# A nanobody against a DOPA 4,5-dioxygenase family protein

The starting design was a nanobody modelled against a DOPA 4,5-dioxygenase family protein from Bacteriovoracales. All structures and effects on binding described here came from computation, not experiment.

Target: MNITVLDYHVHLYYDENSIEFAKDLAHRCKEKFPIEIWHFHEKFVGPHPMWSVQLSVQTADFGRVFEWITLNHKHLIVFTHPNTGDDLLDHTDHAIWLGKSLDLNIDIFKKA

Starting nanobody: QVQLQESGGGLVQAGGSLRLSCAASGRTSGIVRMGWYRQAPGKERELVATILPSGRAAYADSVRGRFTIARDNAKNTVYLQMNSLNPEDTAVYYCNAKVYDEEDEDFIDYWGQGTQVTVSS

This is the structural model for those sequences.
């Protein structure tokens, strides 16, 4: 399959005890790389089974950004996927987990 | 709320071309991705092409090299130029916009009503 990756989405998962670490990690990442930090959710959104923030990473920067996150995420669970336009595959076959994997609510992608 | 209006579908002979348009209206500032998907009778809806506000595009393997997606930021409109059409391209083509809603803090998919493309042999 010759699908171009539009960008990568890196989701940092956290709870009330780790949200400050997640904020610090995201901002340190943005100081080093031209990522986009989205909203720090304190509720479950989309397919995510924990509170989370999305970092949007351009394809050209992904290797360096992902290397840095891999070495610095410590206790956070990190869910990474490409953005191809096929949301179901991006959240299943294309998923990358750091720490451990979680069950995503992928049923939201199976309707139409 | 975002409304999507497709146009440009129709009947065309194999080898021909069509250009689909999708105009987005309403609260369009939150659009993070637009694209075209298609559904043939008895099949599931499948990705055709997507595009970011930056202009970066992605294509399904089956249409790569024949279809081109483009956008006009001023008109909030995306286009799908479909060349070298074959009967297997026959489907209802749906425009999609994925929107981040800051009030609900969530992503919402909006879909058009669809436009029929029929390619005769």
């Amino acid at each position: 399959m010759n699908i171009t990756v539009l960008d990568y989405h890196v989701h940092l998962y956290y709870d009330e005890n780790s949200i400050e670490f997640a904020k610090d990690l995201a901002h340190r990442c943005k100081e080093k790389f031209p990522i986009e930090i989205w909203h720090f959710h304190e509720k479950f959104v989309g397919p995510h089974p924990m509170w989370s923030v999305q970092l949007s990473v351009q394809t050209a920067d992904f290797g360096r950004v992902f290397e840095w996150i891999t070495l610095n995420h410590k206790h956070l669970i990190v869910f990474t996927h490409p953005n191809t336009g096929d949301d179901l595959l991006d959240h299943t076959d294309h998923a990358i987990w750091l720490g451990k994997s979680l069950d995503l609510n992928i049923d939201i992608f199976k309707k139409a | 709320q975002v409304q999507l209006q497709e146009s440009g579908g129709g009947l065309v002979q194999a080898g021909g071309s069509l250009r689909l348009s999708c105009a987005a209206s309403g609260r369009t500032s939150g659009i993070v991705r637009m694209g075209w998907y298609r559904q043939a009778p008895g099949k599931e809806r499948e990705l055709v092409a997507t595009i970011l506000p930056s202009g970066r595009a992605a294509y399904a393997d089956s249409v790569r090299g024949r279809f081109t997606i483009a956008r006009d930021n001023a008109k909030n409109t995306v286009y799908l130029q479909m060349n070298s059409l074959n009967p297997e391209d026959t489907a209802v083509y749906y425009c999609n916009a994925k929107v981040y809603d800051e009030e609900d803090e969530d992503f919402i998919d909006y879909w058009g009503q669809g436009t029929q493309v029929t390619v005769s042999s």

Numbering runs sequentially along each chain, without an antibody scheme. The nanobody's CDR2 lay along the target's N-terminal stretch, around Thr4 to Leu6. Its Arg33, Tyr37 and Lys98 met the target between Asn83 and Asp87, while Val32 and much of CDR3 faced the target loop running from Trp38 to Gly46.

Each round tested one change on the template, meaning the best design up to that point.

## CDR3 and the target's Trp38 loop

Round 1 was D106E, in CDR3, where Asp106 only grazed the target's Val45 and Gly46. The variant was a better predicted binder and became the template. Glu106 rested against Val45 and hydrogen-bonded to the Gly46 backbone, and the neighbouring Glu105 picked up the target's His41, although Asp104 lost a backbone hydrogen bond to the target's Lys43. The extra methylene probably let the same charge reach the loop more comfortably.

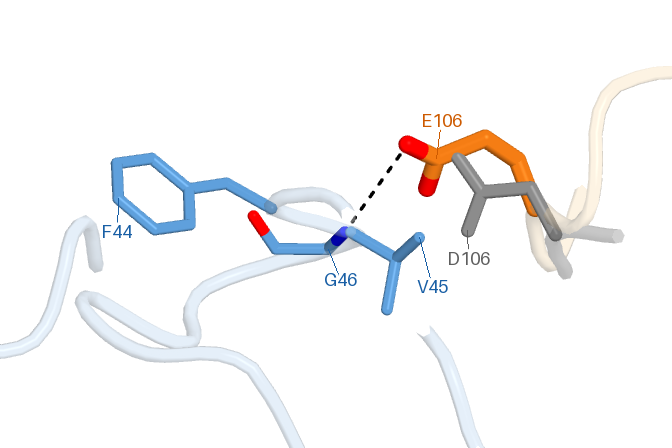
D106E beside Phe44, Val45 and Gly46, with the old side chain gray, the new one orange and target residues blue. Each close-up shows one of several predicted models, with close polar atoms joined by dashes; only those that persist from model to model count as bonds in the text.

Round 2 tried Y100F, removing the hydroxyl from a tyrosine that lay against the target's Trp38 and His39. This was expected to hurt. Phe100 kept Trp38 but lost His39, which suggests that the hydroxyl end of the ring helped it span both.

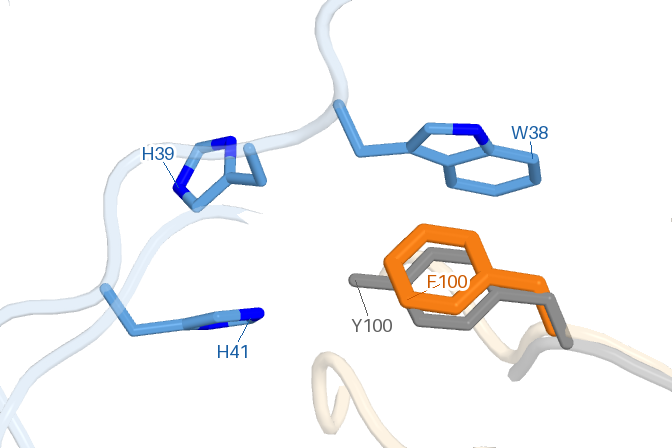
Y100F with the target's Trp38, His39 and His41.

In round 3, D104E lengthened a residue that just brushed the target's Lys43. It was predicted to boost binding and joined D106E in the template. Glu104 was equally peripheral, and the nanobody's Asp61 lost its contact with the target's Asn2, so the contacts did not explain the gain.

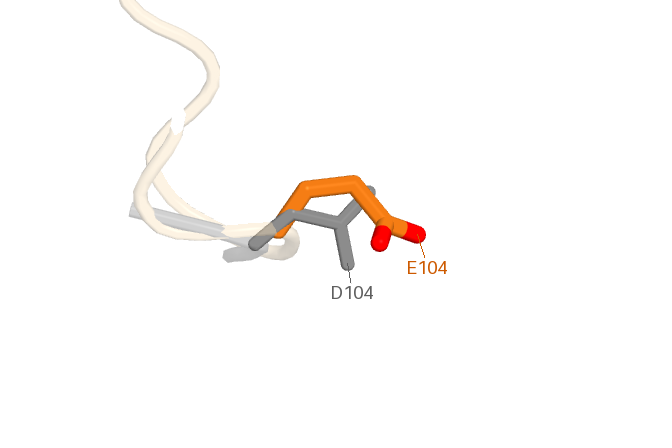
D104E, with no target residue close enough to be drawn.

Round 4 returned to Tyr100, still against the target's Trp38 and His39, with Y100Q. The result scored far below the template, and no reliable complex emerged. Since phenylalanine had cost less, the aromatic ring was probably the main requirement: a flexible amide offers little flat surface to a tryptophan.

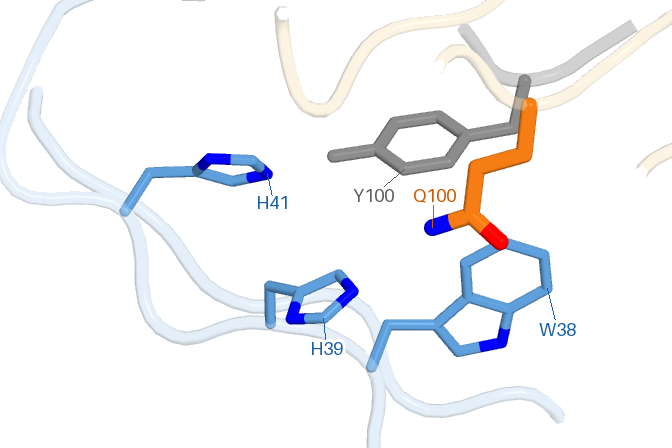
Y100Q with the target's Trp38, His39 and His41.

Round 5, E106D, shortened the residue touching the target's Val45 and the Gly46 backbone, this time with Glu104 present. It was a much poorer predicted binder. Asp106 made both of those contacts, but Glu105 lost its hydrogen bond to the target's His41. Together with round 1, this suggested that glutamate at 106 also helped position its neighbour.

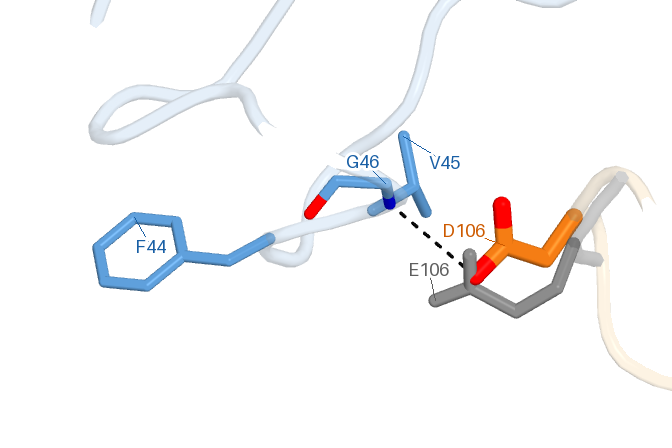
E106D with the target's Phe44, Val45 and Gly46.

## The Leu6 strand and the Asp87 patch

Round 6 moved to CDR2 with R56Y. Arg56 had initially hydrogen-bonded to the backbone of the target's Val5 and Leu6, but by now it only skimmed the target's Ile3, Leu6 and Thr59. The change was predicted to diminish binding sharply. The variant could not be placed with confidence; perhaps a large, rigid ring was hard to accommodate beside this strand.

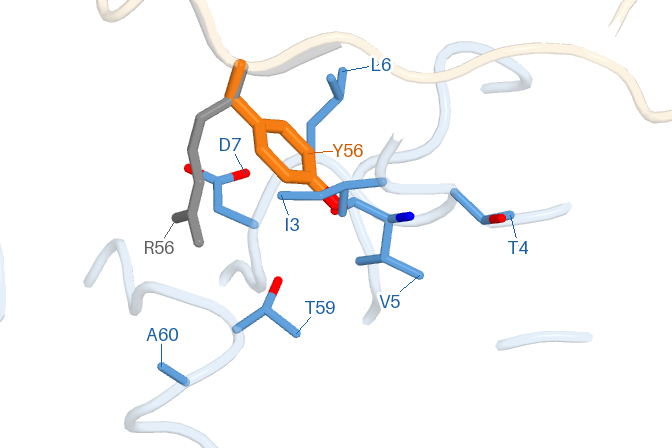
R56Y laid onto the earlier design's pose, with the target's Ile3 to Asp7, Thr59 and Ala60.

Round 7 made R33N in CDR1. Arg33 leaned on the target's Leu6 and Gly85, hydrogen-bonded to Asn83 and formed a salt bridge with Asp87. The variant scored far below the template and had no dependable binding pose. Asparagine is polar, but it likely lacked both the reach and the charge to tie these residues together.

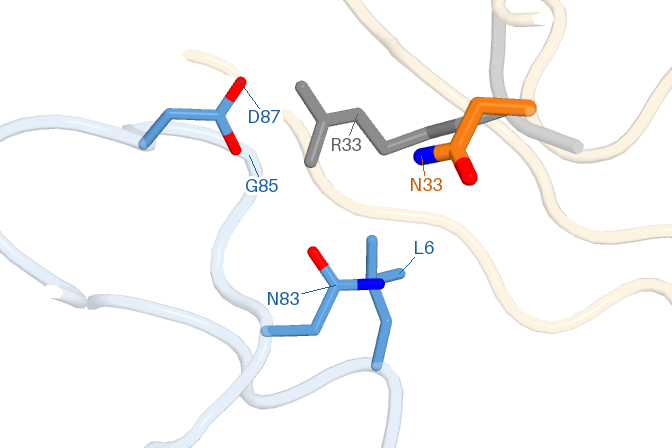
R33N with the target's Leu6, Asn83, Gly85 and Asp87.

Round 8, D109L, replaced a CDR3 aspartate that sat near the target's Asp87, one negative charge beside another. The change was expected to hurt badly. Leu109 hardly reached Asp87, and despite some new contacts elsewhere, the nanobody's Arg33 came off the target's Leu6. One possibility is that Asp109 helped organise the nanobody's basic side chains, outweighing any repulsion.

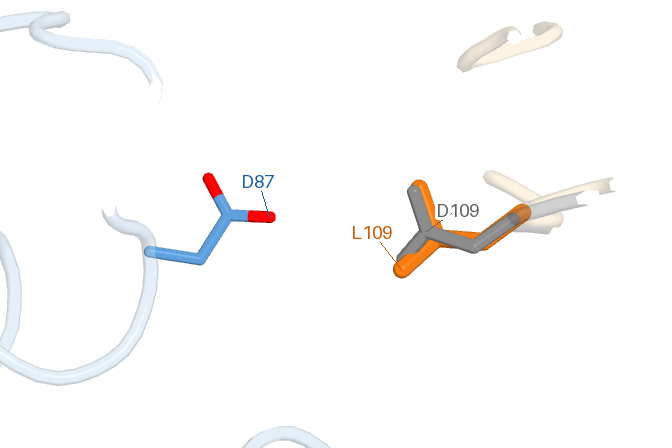
D109L with the target's Asp87.

In round 9, K98Y replaced the CDR3 lysine that also formed a salt bridge with the target's Asp87. This was a far poorer predicted binder, with no trustworthy pose. Tyrosine cannot supply that ion pair, and its bulk may have been a further problem.

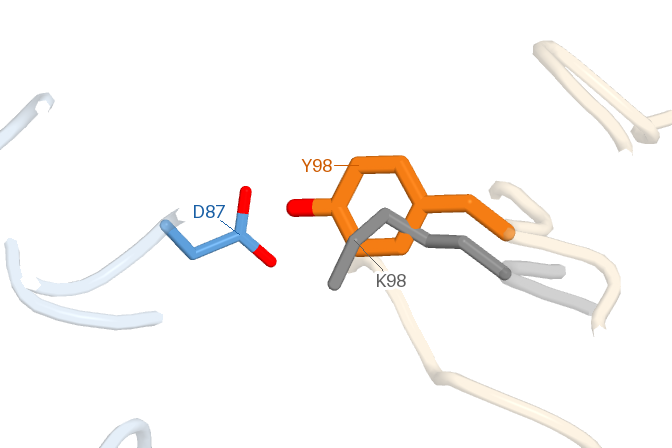
K98Y with the target's Asp87.

## The acidic residues of CDR3

Round 10 put proline at the position contacting the target's Val45 and the Gly46 backbone, E106P. Binding was predicted to fall steeply, and the model found no convincing arrangement. Proline has no side-chain group to make the hydrogen bond, and its constrained backbone may have distorted CDR3.

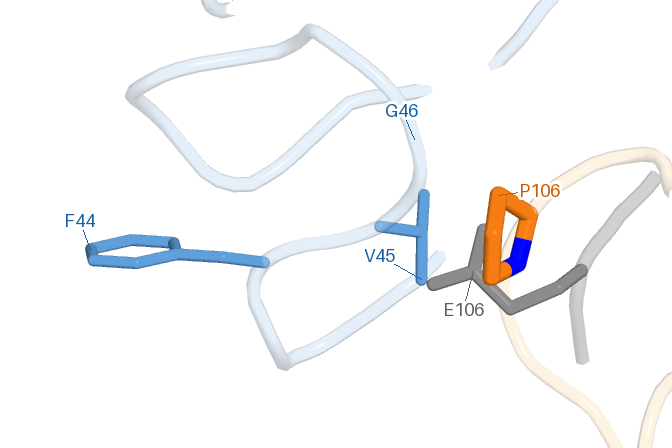
E106P with the target's Phe44, Val45 and Gly46.

Round 11 was E105D. Glu105 hydrogen-bonded to the target's His41 and lay against both His41 and Lys43. The variant scored well below the template. Asp105 kept a hydrogen bond to His41 but lost the close packing, and a new bond from Tyr100 to the target's His39 did not compensate. Charge and hydrogen bonding were apparently not enough here.

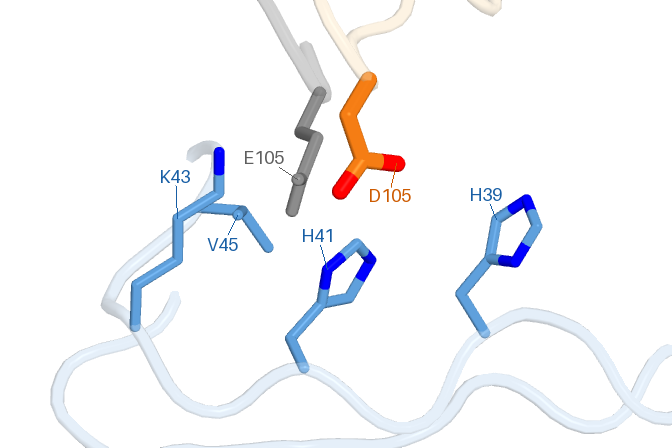
E105D with the target's His39, His41, Lys43 and Val45.

Round 12 swapped the same Glu105, with its His41 and Lys43 contacts, for a hydrophobic residue, E105L. Predicted binding was about unchanged, and the template stayed. Leu105 settled against the target's His39 and bonded to His41 through a backbone hydrogen bond. Phe107 gained the target's Gln54, while Glu106 lost its bond to Gly46 and Arg33 its contact with Gly85. New packing seemed to offset the losses.

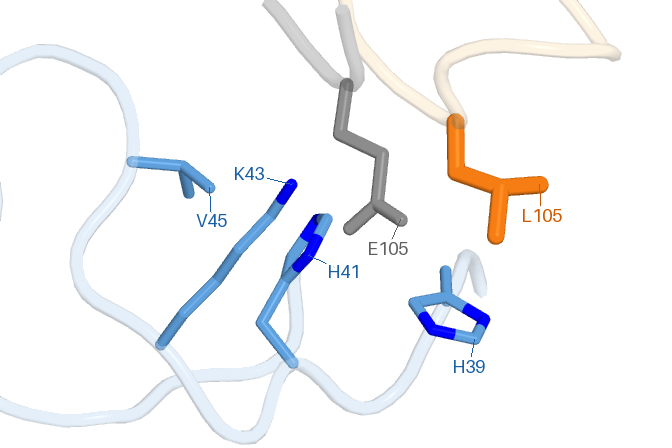
E105L with the target's His39, His41, Lys43 and Val45.

In round 13, D109E lengthened the acid beside the target's Asp87. It was expected to hurt severely, and no credible pose was found. The longer side chain may have brought the like charges closer. As leucine had also fared badly, though, the position seemed to need aspartate's particular combination of length and polarity.

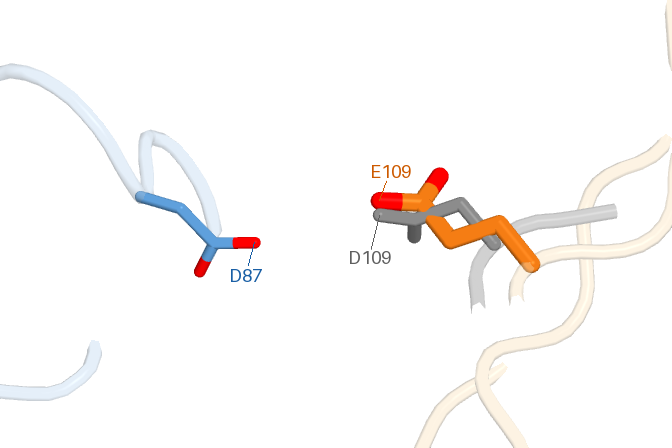
D109E with the target's Asp87.

Round 14, E105F, put an aromatic ring where Glu105 met the target's His41 and Lys43. It scored about level with the template and was not kept. Like leucine, Phe105 touched the target's His39 and made a backbone hydrogen bond with His41. Glu106 again lost its bond to Gly46, amid other gains and losses. The three variants at 105 suggested that enough side chain to lie against the loop mattered more than charge.

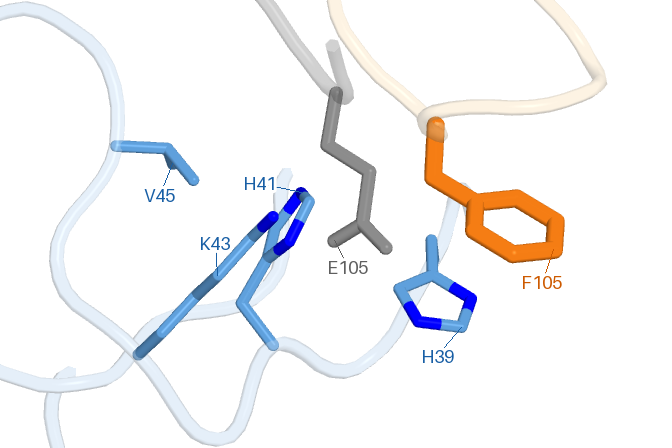
E105F with the target's His39, His41, Lys43 and Val45.

## CDR2 and the basic residues facing Asp87

Round 15 tried R56V on the arginine that loosely touched the target's Ile3, Leu6 and Thr59. The variant was a better predicted binder and became the template. Val56 nestled against Leu6, and the nanobody's Thr50 gained a hydrogen bond to the backbone of the target's Thr84. A compact hydrophobic group probably suited Leu6 better than a long, charged arginine or a bulky tyrosine.

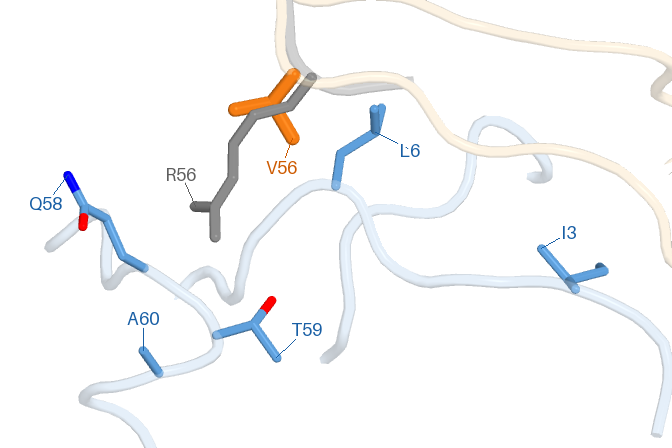
R56V with the target's Ile3, Leu6, Gln58, Thr59 and Ala60.

Round 16, R33L, made a hydrophobic substitution at the arginine linking the target's Leu6, Asn83, Gly85 and Asp87. It was predicted to diminish binding greatly, and its pose was too uncertain to interpret. With neither asparagine nor leucine serving, the site probably needed arginine's combination of a long aliphatic stem and a charged, hydrogen-bonding tip.

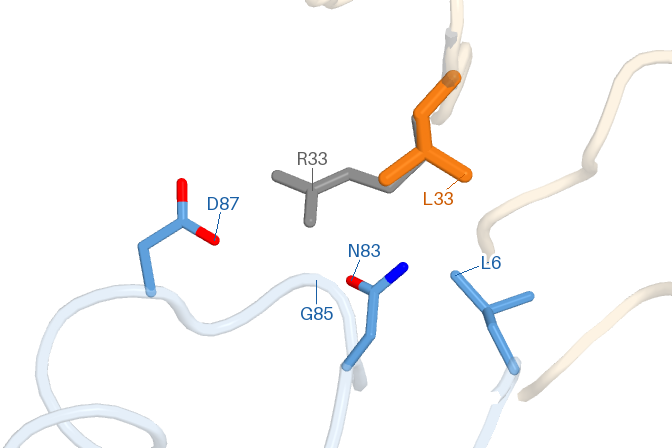
R33L laid onto the earlier design's pose, with the target's Leu6, Asn83, Gly85 and Asp87.

Round 17 was K98R, keeping the positive charge on the residue paired with the target's Asp87. It scored far below the template. Arg98 still formed the salt bridge, but Arg33 lost contact with the target's Gly85. The broader guanidinium group may have crowded the patch, which would also fit the result with tyrosine.

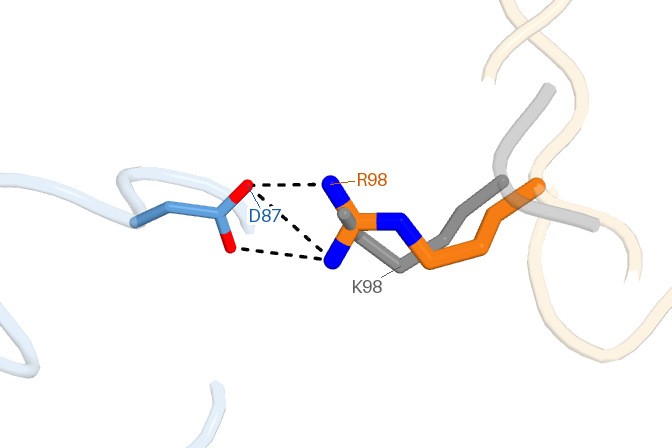
K98R with the target's Asp87.

In round 18, L52I moved the branch point of a CDR2 side chain resting on the target's Leu6. The change was expected to hurt considerably. Ile52 still touched Leu6, but Thr50 lost its hydrogen bond to the backbone of the target's Thr84. Branching closer to the main chain may have shifted CDR2, although the contacts only partly explained so large a drop.

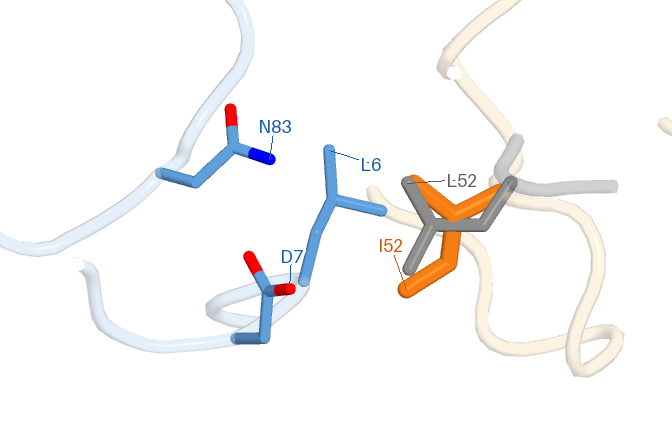
L52I with the target's Leu6, Asp7 and Asn83.

## The interface as a whole

The best design was the round 15 template, carrying R56V, D104E and D106E. It was a far better predicted binder than the start, with moderate confidence in its modelled interface.

Final nanobody: QVQLQESGGGLVQAGGSLRLSCAASGRTSGIVRMGWYRQAPGKERELVATILPSGVAAYADSVRGRFTIARDNAKNTVYLQMNSLNPEDTAVYYCNAKVYDEEEEEFIDYWGQGTQVTVSS

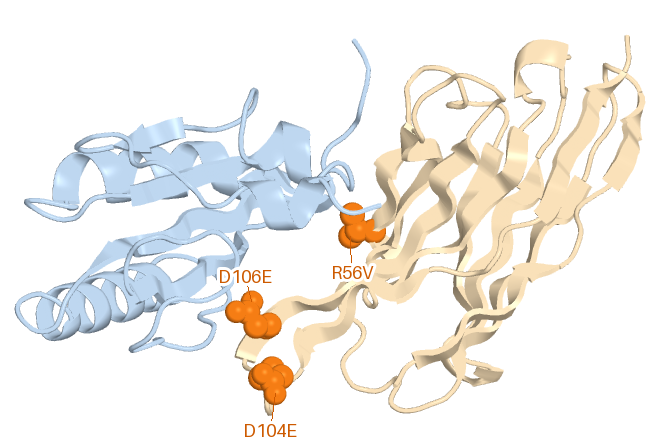
The final complex, with the target pale blue, the nanobody pale orange and side chains that differ from the start as orange spheres.

At the target's Asp87, the predictions favored Arg33 and Lys98 as salt-bridge partners, with Asp109 retained despite its like charge. Every substitution at these three nanobody positions was strongly disfavored, including the conservative ones.

At the target's Leu6, they favored aliphatic side chains of the right shape: leucine rather than isoleucine at 52, and valine rather than arginine or tyrosine at 56. Nearby, the nanobody's Tyr37, Thr50, Tyr59 and Asp61 hydrogen-bonded to the target's backbone, though none was varied.

Along the target's Trp38 loop, they favored an aromatic residue at nanobody position 100, preferably tyrosine, and glutamate at 106 to reach the target's Val45 and Gly46. Position 105 accepted glutamate, leucine or phenylalanine, and glutamate was preferred at 104 for unclear reasons. The choices to avoid here were glutamine at 100, proline at 106, and the shorter aspartate at 105 or 106.